# Mutating an antibody Fv against a TNase-like domain

The antibody covers a largely helical patch on a TNase-like domain-containing protein. One helix presents a serine, a glutamine, a leucine and two adjacent glutamates. Basic side chains flank it, from a neighbouring helix and from the loop that follows.

Target sequence: MYEYNAKLIRIVDGDTLDAMIDIGFDVWVKKRIRLAGINAPESRTRDLEEKKLGLKAKSRLAEVLDEANNEFRIISHGVGKYGRCLGEIFIGDVSVNSQLLEEGIVRKYK

Starting Fv: VH: EVQLVESGGGLVQPGGSLRLSCAASGFDIDDGSMHWVRQAPGKGLEWVASILVGFGKTYYADSVKGRFTISADTSKNTAYLQMNSLRAEDTAVYYCARFYGLKLDYWGQGTLVTVSS VL: DIQMTQSPSSLSASVGDRVTITCRASQRLRNKNGLAWYQQKPGKAPKLLIYSASKLASGVPSRFSGSRSGTDFTLTISSLQPEDFATYYCQQYQFGSPWTFGQGTKVEIK

The two are predicted to dock like this:
């Protein structure tokens, strides 16, 4: 697994975001990142209770990354056929994936 | 309804061992984290250990490192505290608590551990 | 570990008084709002009052409030009631590290 520096573009959902990933040599690629091991409620659903929880998770992920100036590291677990990166993201030594699960904002992916 | 029930407390000699259990119901311990907090007679609260069950991550207070082990069995929805090399200063009521939604919102009733000759 | 120092250790106050309890972290918190306040009555488990430094827990009367200034955290009871006789604890939570409680503040009603 490879580790990369990244900068947030936007939060898509509580477990999904877009980022510019520094792959070295002044080359940056845009990737959609799915946070491994967790599952956020959907923020774009007709189920009003699920939508409320999904928007809360989305907002919390945005807050966590904003505190780090929207800069983080990603350990990539791979890229899917639609170009979405599955990975774990870090601020310092703290996994954001693990933090969101511990906060109870997201559930464990089963 | 969320419930946490501690068990396994009792009287033990210094140097002995005990295993505490925290049976959880009404939620999945894979979500959030499980904590042990103790209170010696007439004293304040002391955080002891935690486990983020979903990622298998554990943390310990310095006072118990190397002697206590926190664990979980997801099939029984139960957290455990294995306490080895017990000392008189480990005498306390031991609470288990859930961390979820940015808070320790549910606590058990506590189980008393007495370490005495 | 991060030490949490509460003051005062005890206080006596009359019903209707404004009570302020402070809790100081020994160092800057990465999760700057990662602090909770608990009330404990004799023979009972602690009860959550405030989480995330300033958010009121469900079912807790609005006379309780919390605030942060740097590494100093404050619990305020705006108008002390007879049922508020108890011991109060602060507790820091930083993800990825051990947690700690303050030593407690005993509030006695005259």
């Amino acid at each position: 697994m490879y580790e990369y520096n990244a900068k947030l573009i936007r939060i898509v959902d509580g477990d999904t975001l877009d980022a510019m990933i520094d792959i070295g040599f002044d080359v940056w690629v845009k990737k959609r990142i799915r946070l491994a091991g967790i599952n956020a409620p959907e923020s774009r659903t007709r189920d009003l209770e699920e939508k409320k929880l999904g928007l809360k998770a989305k907002s919390r992920l945005a807050e966590v990354l904003d505190e780090a100036n929207n800069e983080f590291r990603i350990i990539s677990h791979g890229v899917g056929k639609y170009g979405r990166c599955l990975g774990e993201i870090f601020i310092g030594d703290v996994s954001v994936n693990s933090q969101l699960l511990e906060e109870g904002i997201v559930r464990k992916y089963k | 309804e969320v419930q946490l029930v501690e068990s396994g407390g009792g009287l033990v000699q210094p140097g002995g061992s005990l295993r505490l259990s925290c049976a959880a119901s009404g939620f999945d311990i894979d979500d959030g984290s499980m904590h042990w907090v103790r209170q010696a007679p007439g004293k304040g609260l002391e955080w002891v250990a935690s486990i983020l069950v979903g990622f298998g991550k554990t943390y310990y207070a310095d006072s118990v490192k190397g002697r206590f082990t926190i664990s979980a069995d997801t099939s029984k929805n139960t957290a455990y505290l294995q306490m080895n090399s017990l000392r008189a200063e480990d005498t306390a009521v031991y609470y288990c608590a859930r961390f979820y939604g940015l808070k320790l919102d549910y606590w058990g009733q506590g189980t008393l551990v007495t370490v005495s000759s | 570990d991060i030490q949490m120092t509460q003051s005062p250790s005890s206080l006596s106050a009359s019903v209707g008084d404004r009570v302020t309890i402070t809790c100081r972290a020994s160092q800057r918190l990465r999760n700057k709002n990662g602090l909770a306040w608990y009330q404990q009555k004799p023979g009972k488990a602690p009860k959550l009052l405030i989480y995330s430094a300033s958010k009121l827990a469900s079912g807790v009367p609005s006379r309780f409030s919390g605030s942060r200034s740097g590494t100093d955290f404050t619990l305020t009871i705006s108008s002390l009631q007879p049922e508020d006789f108890a011991t109060y604890y602060c507790q820091q939570y930083q993800f990825g590290s051990p947690w700690t409680f303050g030593q407690g503040t005993k509030v006695e009603i005259k």

Numbering runs sequentially along each chain, without an antibody numbering scheme. All structures and binding outcomes here are computed, and none is measured. Each round mutates the best design so far, called the parent.

## Round 1: heavy-chain G32N

Heavy-chain G32N, in CDR-H1, leaves predicted binding about unchanged, so the parent stays. The glycine makes a backbone hydrogen bond with target L101, whereas the asparagine only grazes that residue. A new contact between heavy-chain F55 and target K108 may compensate.

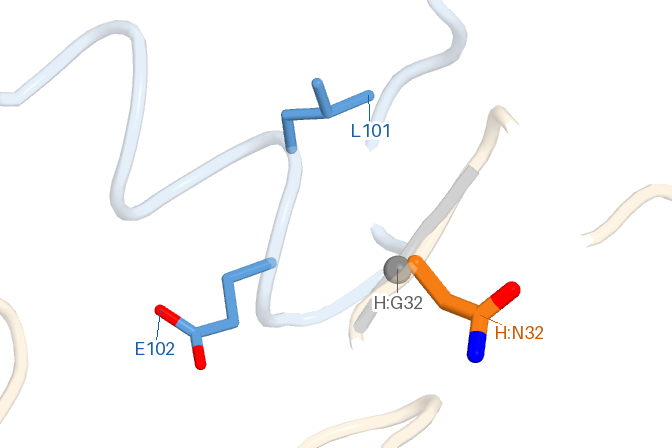
Heavy-chain G32N beside target L101 and E102, with the old side chain gray, the new one orange and target residues blue. The close-ups each come from a single predicted structure, whose polar contacts are dashed; a bond that most other predictions lack is treated as absent in the text.

## Round 2: heavy-chain D31G, G54E and Y100A

Together, heavy-chain D31G, G54E and Y100A are strongly disfavored by the calculation. In the parent, the aspartate pairs with target R107, the glycine backbone bonds to target K108, and the tyrosine rests against target G104. The variant cannot be placed reliably on the target, and no single mutation can be blamed.

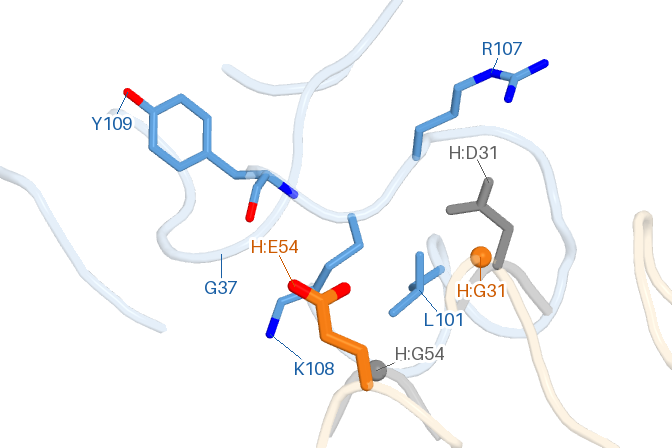
Heavy-chain D31G and G54E laid onto the parent's pose, near target R107, K108 and Y109.

## Round 3: heavy-chain S33D

Heavy-chain S33D is expected to hurt badly. The serine sits against target E102 and hydrogen-bonds to it. The variant has no dependable bound model, but placing one carboxylate beside another probably causes repulsion.

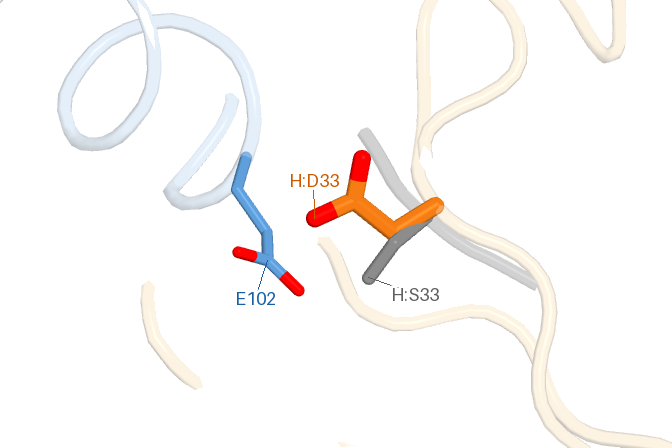
Heavy-chain S33D laid onto the parent's pose, beside target E102.

## Round 4: light-chain F95Y

With light-chain F95Y, in CDR-L3, predicted binding is greatly improved, and this becomes the parent. The ring still lies against target Q99, E102 and E103, and the tyrosine adds a hydrogen bond to E103. Giving that glutamate a donor while keeping the packing plausibly explains the gain, even though heavy-chain D31 loses its bond to the target K108 backbone.

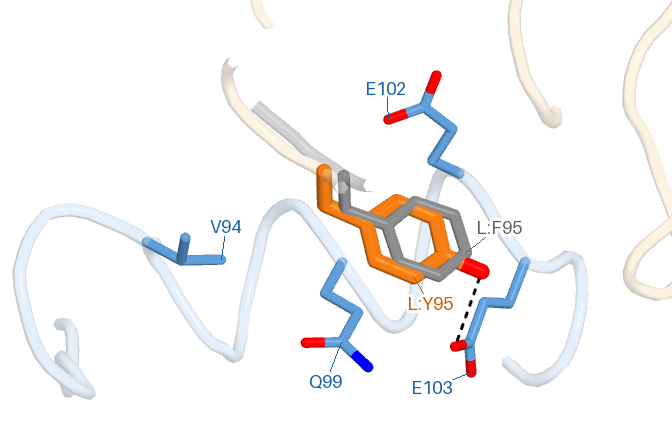
Light-chain F95Y with target V94, Q99, E102 and E103.

## Round 5: heavy-chain L52V and F55Q, light-chain W99R

The combination of heavy-chain L52V and F55Q with light-chain W99R comes out behind in the prediction. In CDR-H2, the shorter valine no longer reaches target S98 or L101, and the glutamine bonds to the S98 backbone but gives up the ring's contacts around target G37 and I38. The arginine forms a salt bridge with target E102, while heavy-chain S33 loses hold of that glutamate. The new charge pair apparently cannot repay these losses.

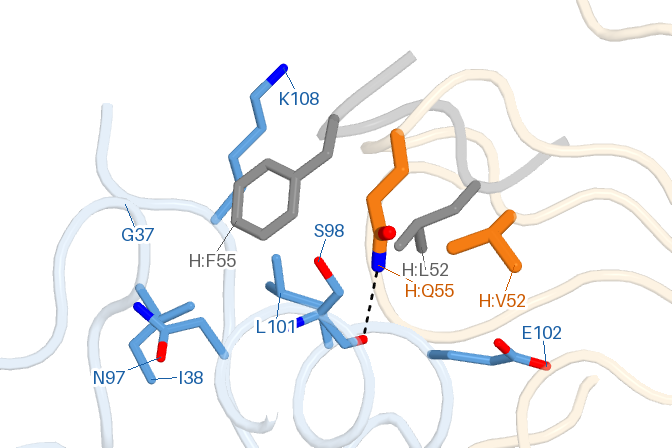
Heavy-chain F55Q and L52V near target G37, I38, S98, L101 and E102.

## Round 6: heavy-chain G54W

Predicted binding is reduced by heavy-chain G54W. The glycine's backbone bond to target K108 gives way to a bond to the target G37 backbone and broad contact with target L101, K108, Y109 and K110. However, heavy-chain D31 loses its salt bridge to target R107, heavy-chain L52 leaves target L101, and heavy-chain K57 loses its bond to target S98. The indole seems to fit only by unsettling its neighbours.

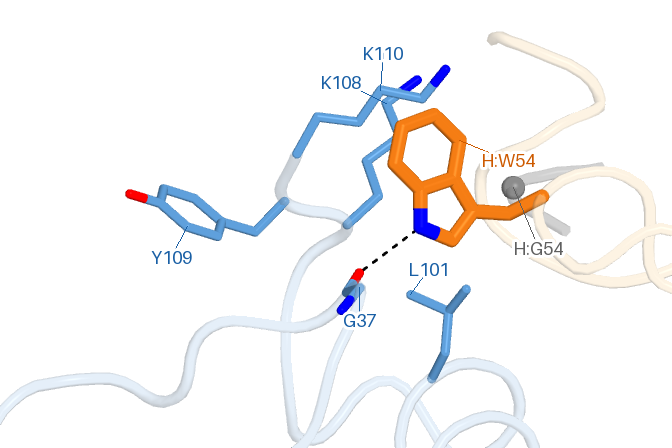
Heavy-chain G54W among target G37, L101, K108, Y109 and K110.

## Round 7: heavy-chain G101E

Heavy-chain G101E, in CDR-H3, is favored by the calculation and carried forward. Its backbone bond with target E103 persists, and the contacts change mainly around target E102. Heavy-chain S33 now bonds to that residue's backbone, and heavy-chain Y59 takes over the side chain. This rearrangement may be the benefit, and nearby target K56 may also suit an acid.

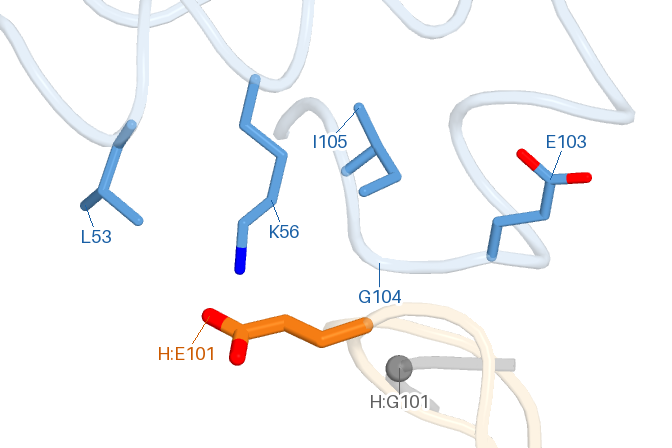
Heavy-chain G101E with target L53, K56, E103, G104 and I105.

## Round 8: heavy-chain D31N, F55N and K57E

Heavy-chain D31N, F55N and K57E are expected to hurt as a set. The first turns a salt bridge with target R107 into a hydrogen bond. The second trades ring contacts with target G37 and I38 for a bond to target S98, and the third keeps its own S98 bond but loses the packing there. Bonds from heavy-chain Y59 to target E102 and from light-chain Y95 to target E103 also go. This round alone cannot apportion the cost.

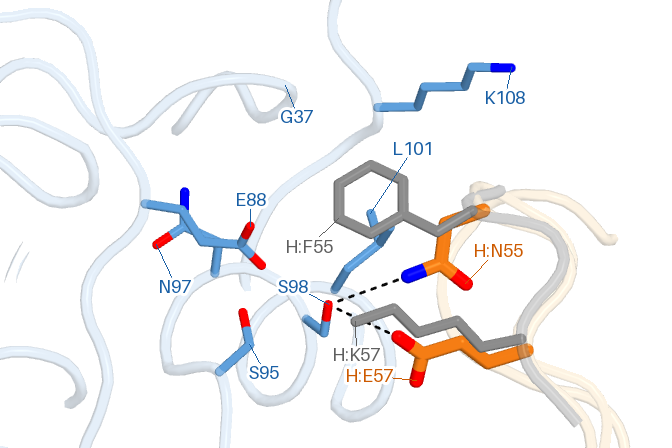
Heavy-chain F55N and K57E near target G37, E88, S98 and L101.

## Round 9: heavy-chain K57E

On its own, heavy-chain K57E comes out far behind in the prediction. The glutamate still bonds to target S98 but no longer lies against it, and heavy-chain Y59 disengages from target E102. Charge is a likely cause: the lysine pairs with target E88 in some models, and a glutamate would repel it. That may also account for the setback in round 8.

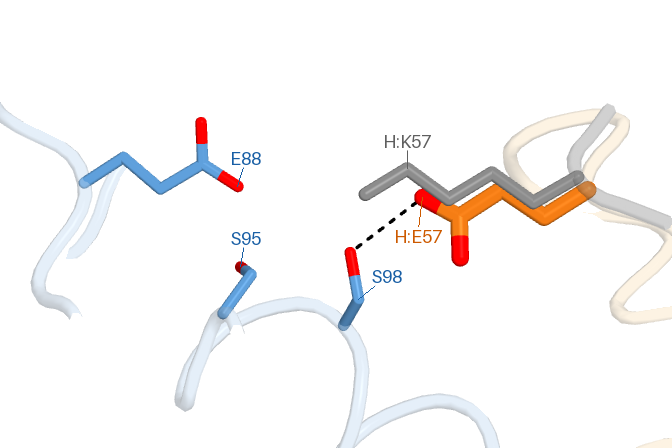
Heavy-chain K57E with target E88, S95 and S98.

## Round 10: heavy-chain L52I and F55N, light-chain Y95F

Predicted binding is essentially unchanged by heavy-chain L52I and F55N with light-chain Y95F, and the parent is kept. The isoleucine covers target S98, L101 and E102 as the leucine does, while the asparagine bonds to S98 and touches L101. The phenylalanine cannot hydrogen-bond to target E103. Given round 4, a heavy-chain gain may be masking a light-chain loss.

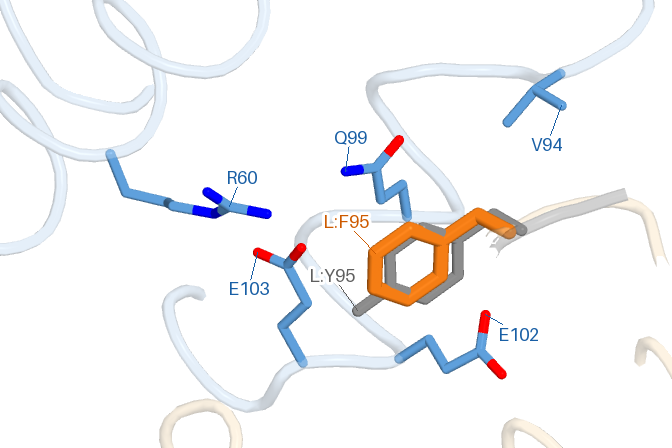
Light-chain Y95F beside target Q99, E102 and E103.

## Round 11: heavy-chain D31N, L52I and F55N

Heavy-chain D31N, L52I and F55N come out ahead in the prediction, and all three pass into the parent. Heavy-chain N31 holds target R107 by a hydrogen bond in place of the salt bridge, and the isoleucine stays against target L101 and E102. Heavy-chain N55 gives up target G37 and I38 but bonds to target S98.

Unlike in round 8, heavy-chain K57 is retained, and unlike in round 10, so is light-chain Y95, which may let the benefit show. No mutation is isolated, and the contacts explain the gain only partly, since heavy-chain G54 and Y59 both lose hydrogen bonds.

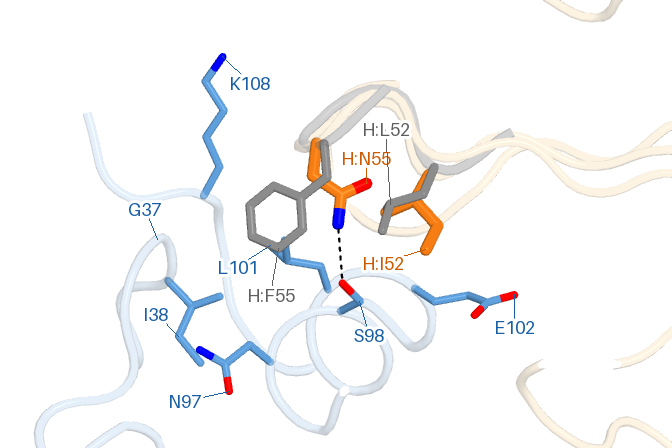
Heavy-chain F55N and L52I near target G37, I38, S98, L101 and E102.

## Round 12: heavy-chain G54D

The calculation strongly disfavors heavy-chain G54D. Where the glycine only brushes target K108, the aspartate hydrogen-bonds to it, contacts target L101 and pairs with target R107. Locally this looks attractive, but across the interface light-chain Y95 loses both its bond and its packing with target E103. As with tryptophan, a side chain here may shift the Fv at the expense of more valuable contacts.

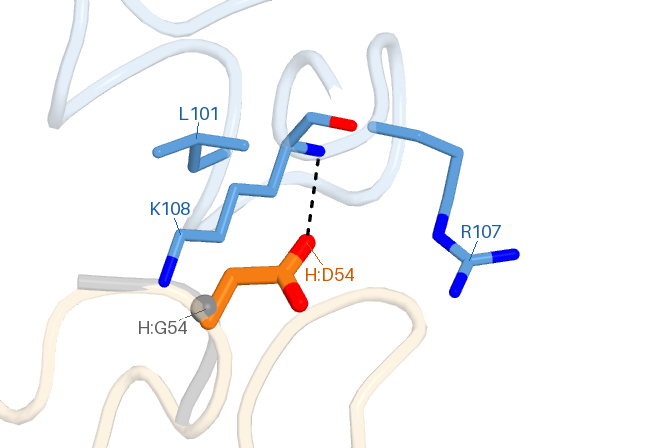
Heavy-chain G54D with target L101, R107 and K108.

## Round 13: heavy-chain D30Q and L102F, light-chain Y95F

Predicted binding is sharply reduced when heavy-chain D30Q and L102F accompany light-chain Y95F. The glutamine hardly engages the target. Heavy-chain F102 keeps the leucine's contacts and extends to target K56 and I105, but light-chain F95 loses target E103 altogether, and heavy-chain S33 loses its backbone-to-backbone bond with target E102. The missing hydroxyl is a reasonable suspect, though the bulkier CDR-H3 may contribute.

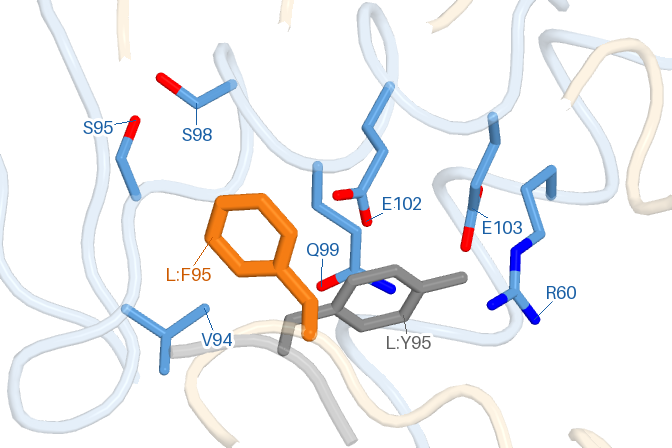
Light-chain Y95F among target V94, S98, Q99, E102 and E103.

## Round 14: heavy-chain N31D and I52L, light-chain Y95F

Heavy-chain N31D and I52L with light-chain Y95F, all returns to starting residues, are expected to hurt substantially. The aspartate regains its salt bridge with target R107 and the leucine its contact with target S98. The phenylalanine keeps the ring contacts but lacks the bond to target E103. This again suggests that the bond matters, although the heavy-chain reversions may share the cost.

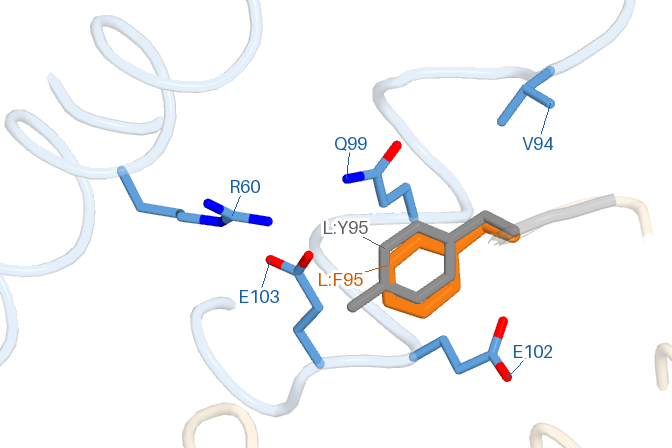
Light-chain Y95F with target R60, V94, Q99, E102 and E103.

## Round 15: heavy-chain N31W and Y100S, light-chain W99Y

The variant with heavy-chain N31W and Y100S and light-chain W99Y falls behind in the prediction. The new tryptophan spreads over target P41 and G104 through R107, without the asparagine's hydrogen bond. The serine keeps little of the old ring's contact with target G104. Light-chain Y99 gains a bond to target E102, but heavy-chain S33 loses contacts there, a possibly costly exchange that recalls round 5.

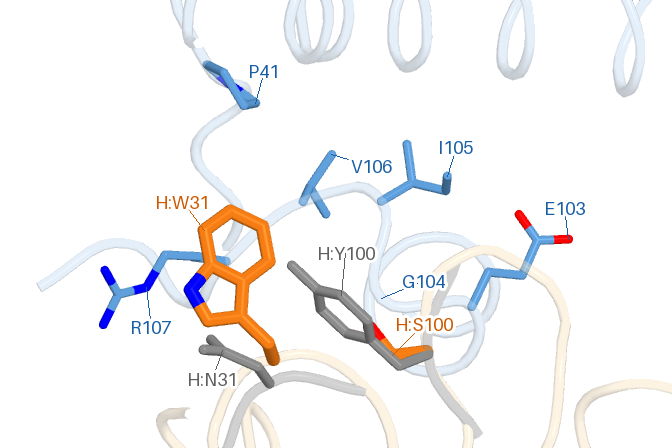
Heavy-chain N31W and Y100S near target P41, G104, I105, V106 and R107.

## Round 16: heavy-chain I52H

Heavy-chain I52H greatly reduces predicted binding. The histidine still touches target L101 and E102 and adds a bond to the L101 backbone. However, heavy-chain N55 loses target S98 and L101, and heavy-chain S33 loses its backbone-to-backbone bond with E102. A flat, polar ring probably fits this spot less well than an aliphatic side chain.

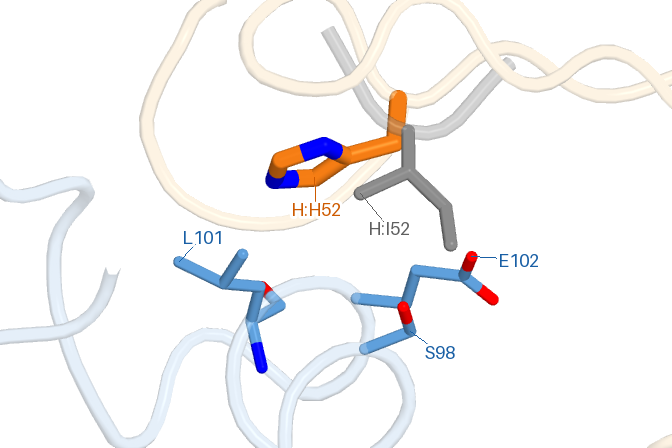
Heavy-chain I52H with target S98, L101 and E102.

## Round 17: heavy-chain G54S, N55F and K103R

Taken together, heavy-chain G54S, N55F and K103R are disfavored by the calculation. The serine engages target K108 more closely than the glycine does, and the phenylalanine keeps target L101 but loses the bond to target S98. Neither lysine nor arginine at heavy-chain 103 makes a lasting contact. The lost bond or the replaced glycine could be responsible.

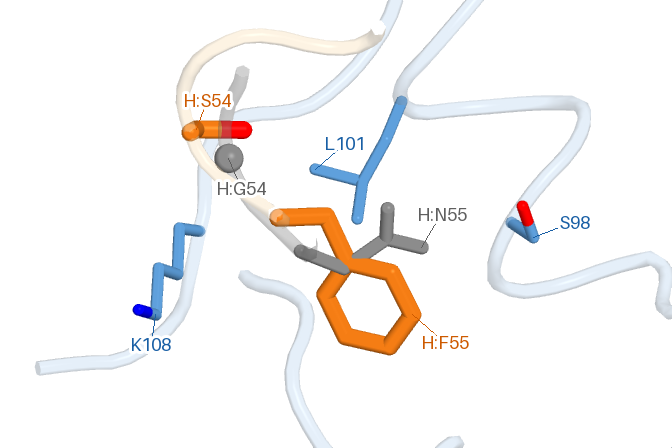
Heavy-chain N55F and G54S beside target S98, L101 and K108.

## Round 18: light-chain Y95Q

Light-chain Y95Q comes out about level in the prediction, so the tyrosine stays. The glutamine gives up contact with target E102 but touches target V94 and hydrogen-bonds to target Q99 and E103. A donor that reaches E103 therefore seems to matter more than an aromatic ring.

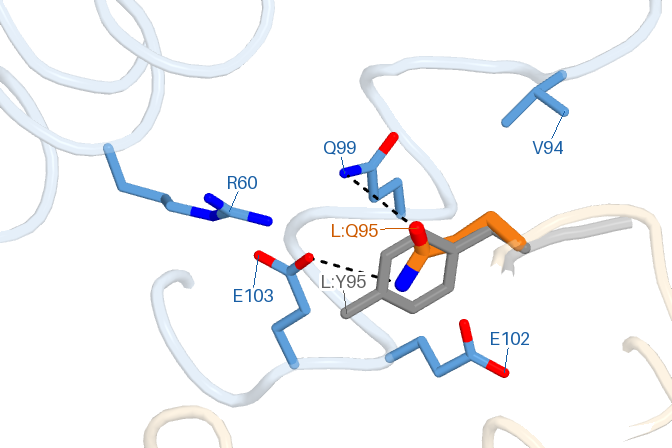
Light-chain Y95Q with target V94, Q99, E102 and E103.

## The resulting design and what the target wants

The best design is that of round 11, which carries heavy-chain D31N, L52I, F55N and G101E and light-chain F95Y. It comes out far ahead of the start in the prediction, with a confidently modelled interface.

Final Fv: VH: EVQLVESGGGLVQPGGSLRLSCAASGFDIDNGSMHWVRQAPGKGLEWVASIIVGNGKTYYADSVKGRFTISADTSKNTAYLQMNSLRAEDTAVYYCARFYELKLDYWGQGTLVTVSS VL: DIQMTQSPSSLSASVGDRVTITCRASQRLRNKNGLAWYQQKPGKAPKLLIYSASKLASGVPSRFSGSRSGTDFTLTISSLQPEDFATYYCQQYQYGSPWTFGQGTKVEIK

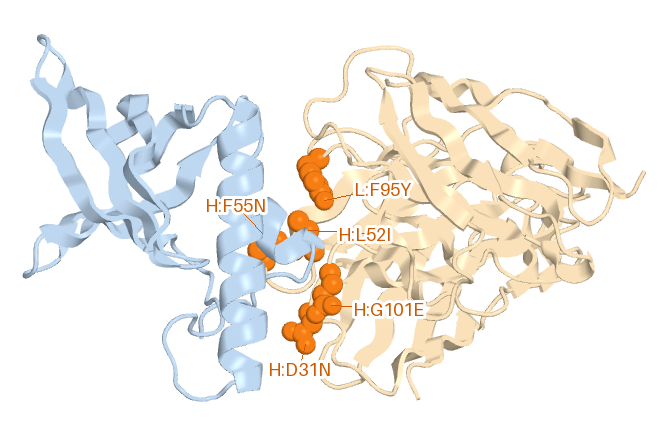
The whole final complex, with the target pale blue, the binder pale orange and side chains that differ from the start as orange spheres.

The predictions favor a binder built around target E102 and E103. At light-chain 95 they prefer a hydrogen-bond donor for E103, either tyrosine or glutamine, and at heavy-chain 33 a small, neutral serine against E102. Heavy-chain F99 and Y100 cover target E102 through G104. Heavy-chain E101 and L102 hold the E103 backbone, with the former pairing with target K56 in the final model and the latter leaning on target R60.

In CDR-H2, the calculation favors isoleucine or leucine at heavy-chain 52 against target L101, glycine at heavy-chain 54, and lysine at heavy-chain 57 facing target E88. Asparagines at heavy-chain 31 and 55, bonded to target R107 and S98, are supported only in combination with heavy-chain I52.

The predictions argue against acids at heavy-chain 33, 54 and 57, tryptophan at heavy-chain 54 and histidine at heavy-chain 52. They also tend to disfavor new contacts that come with a looser hold on the two central glutamates.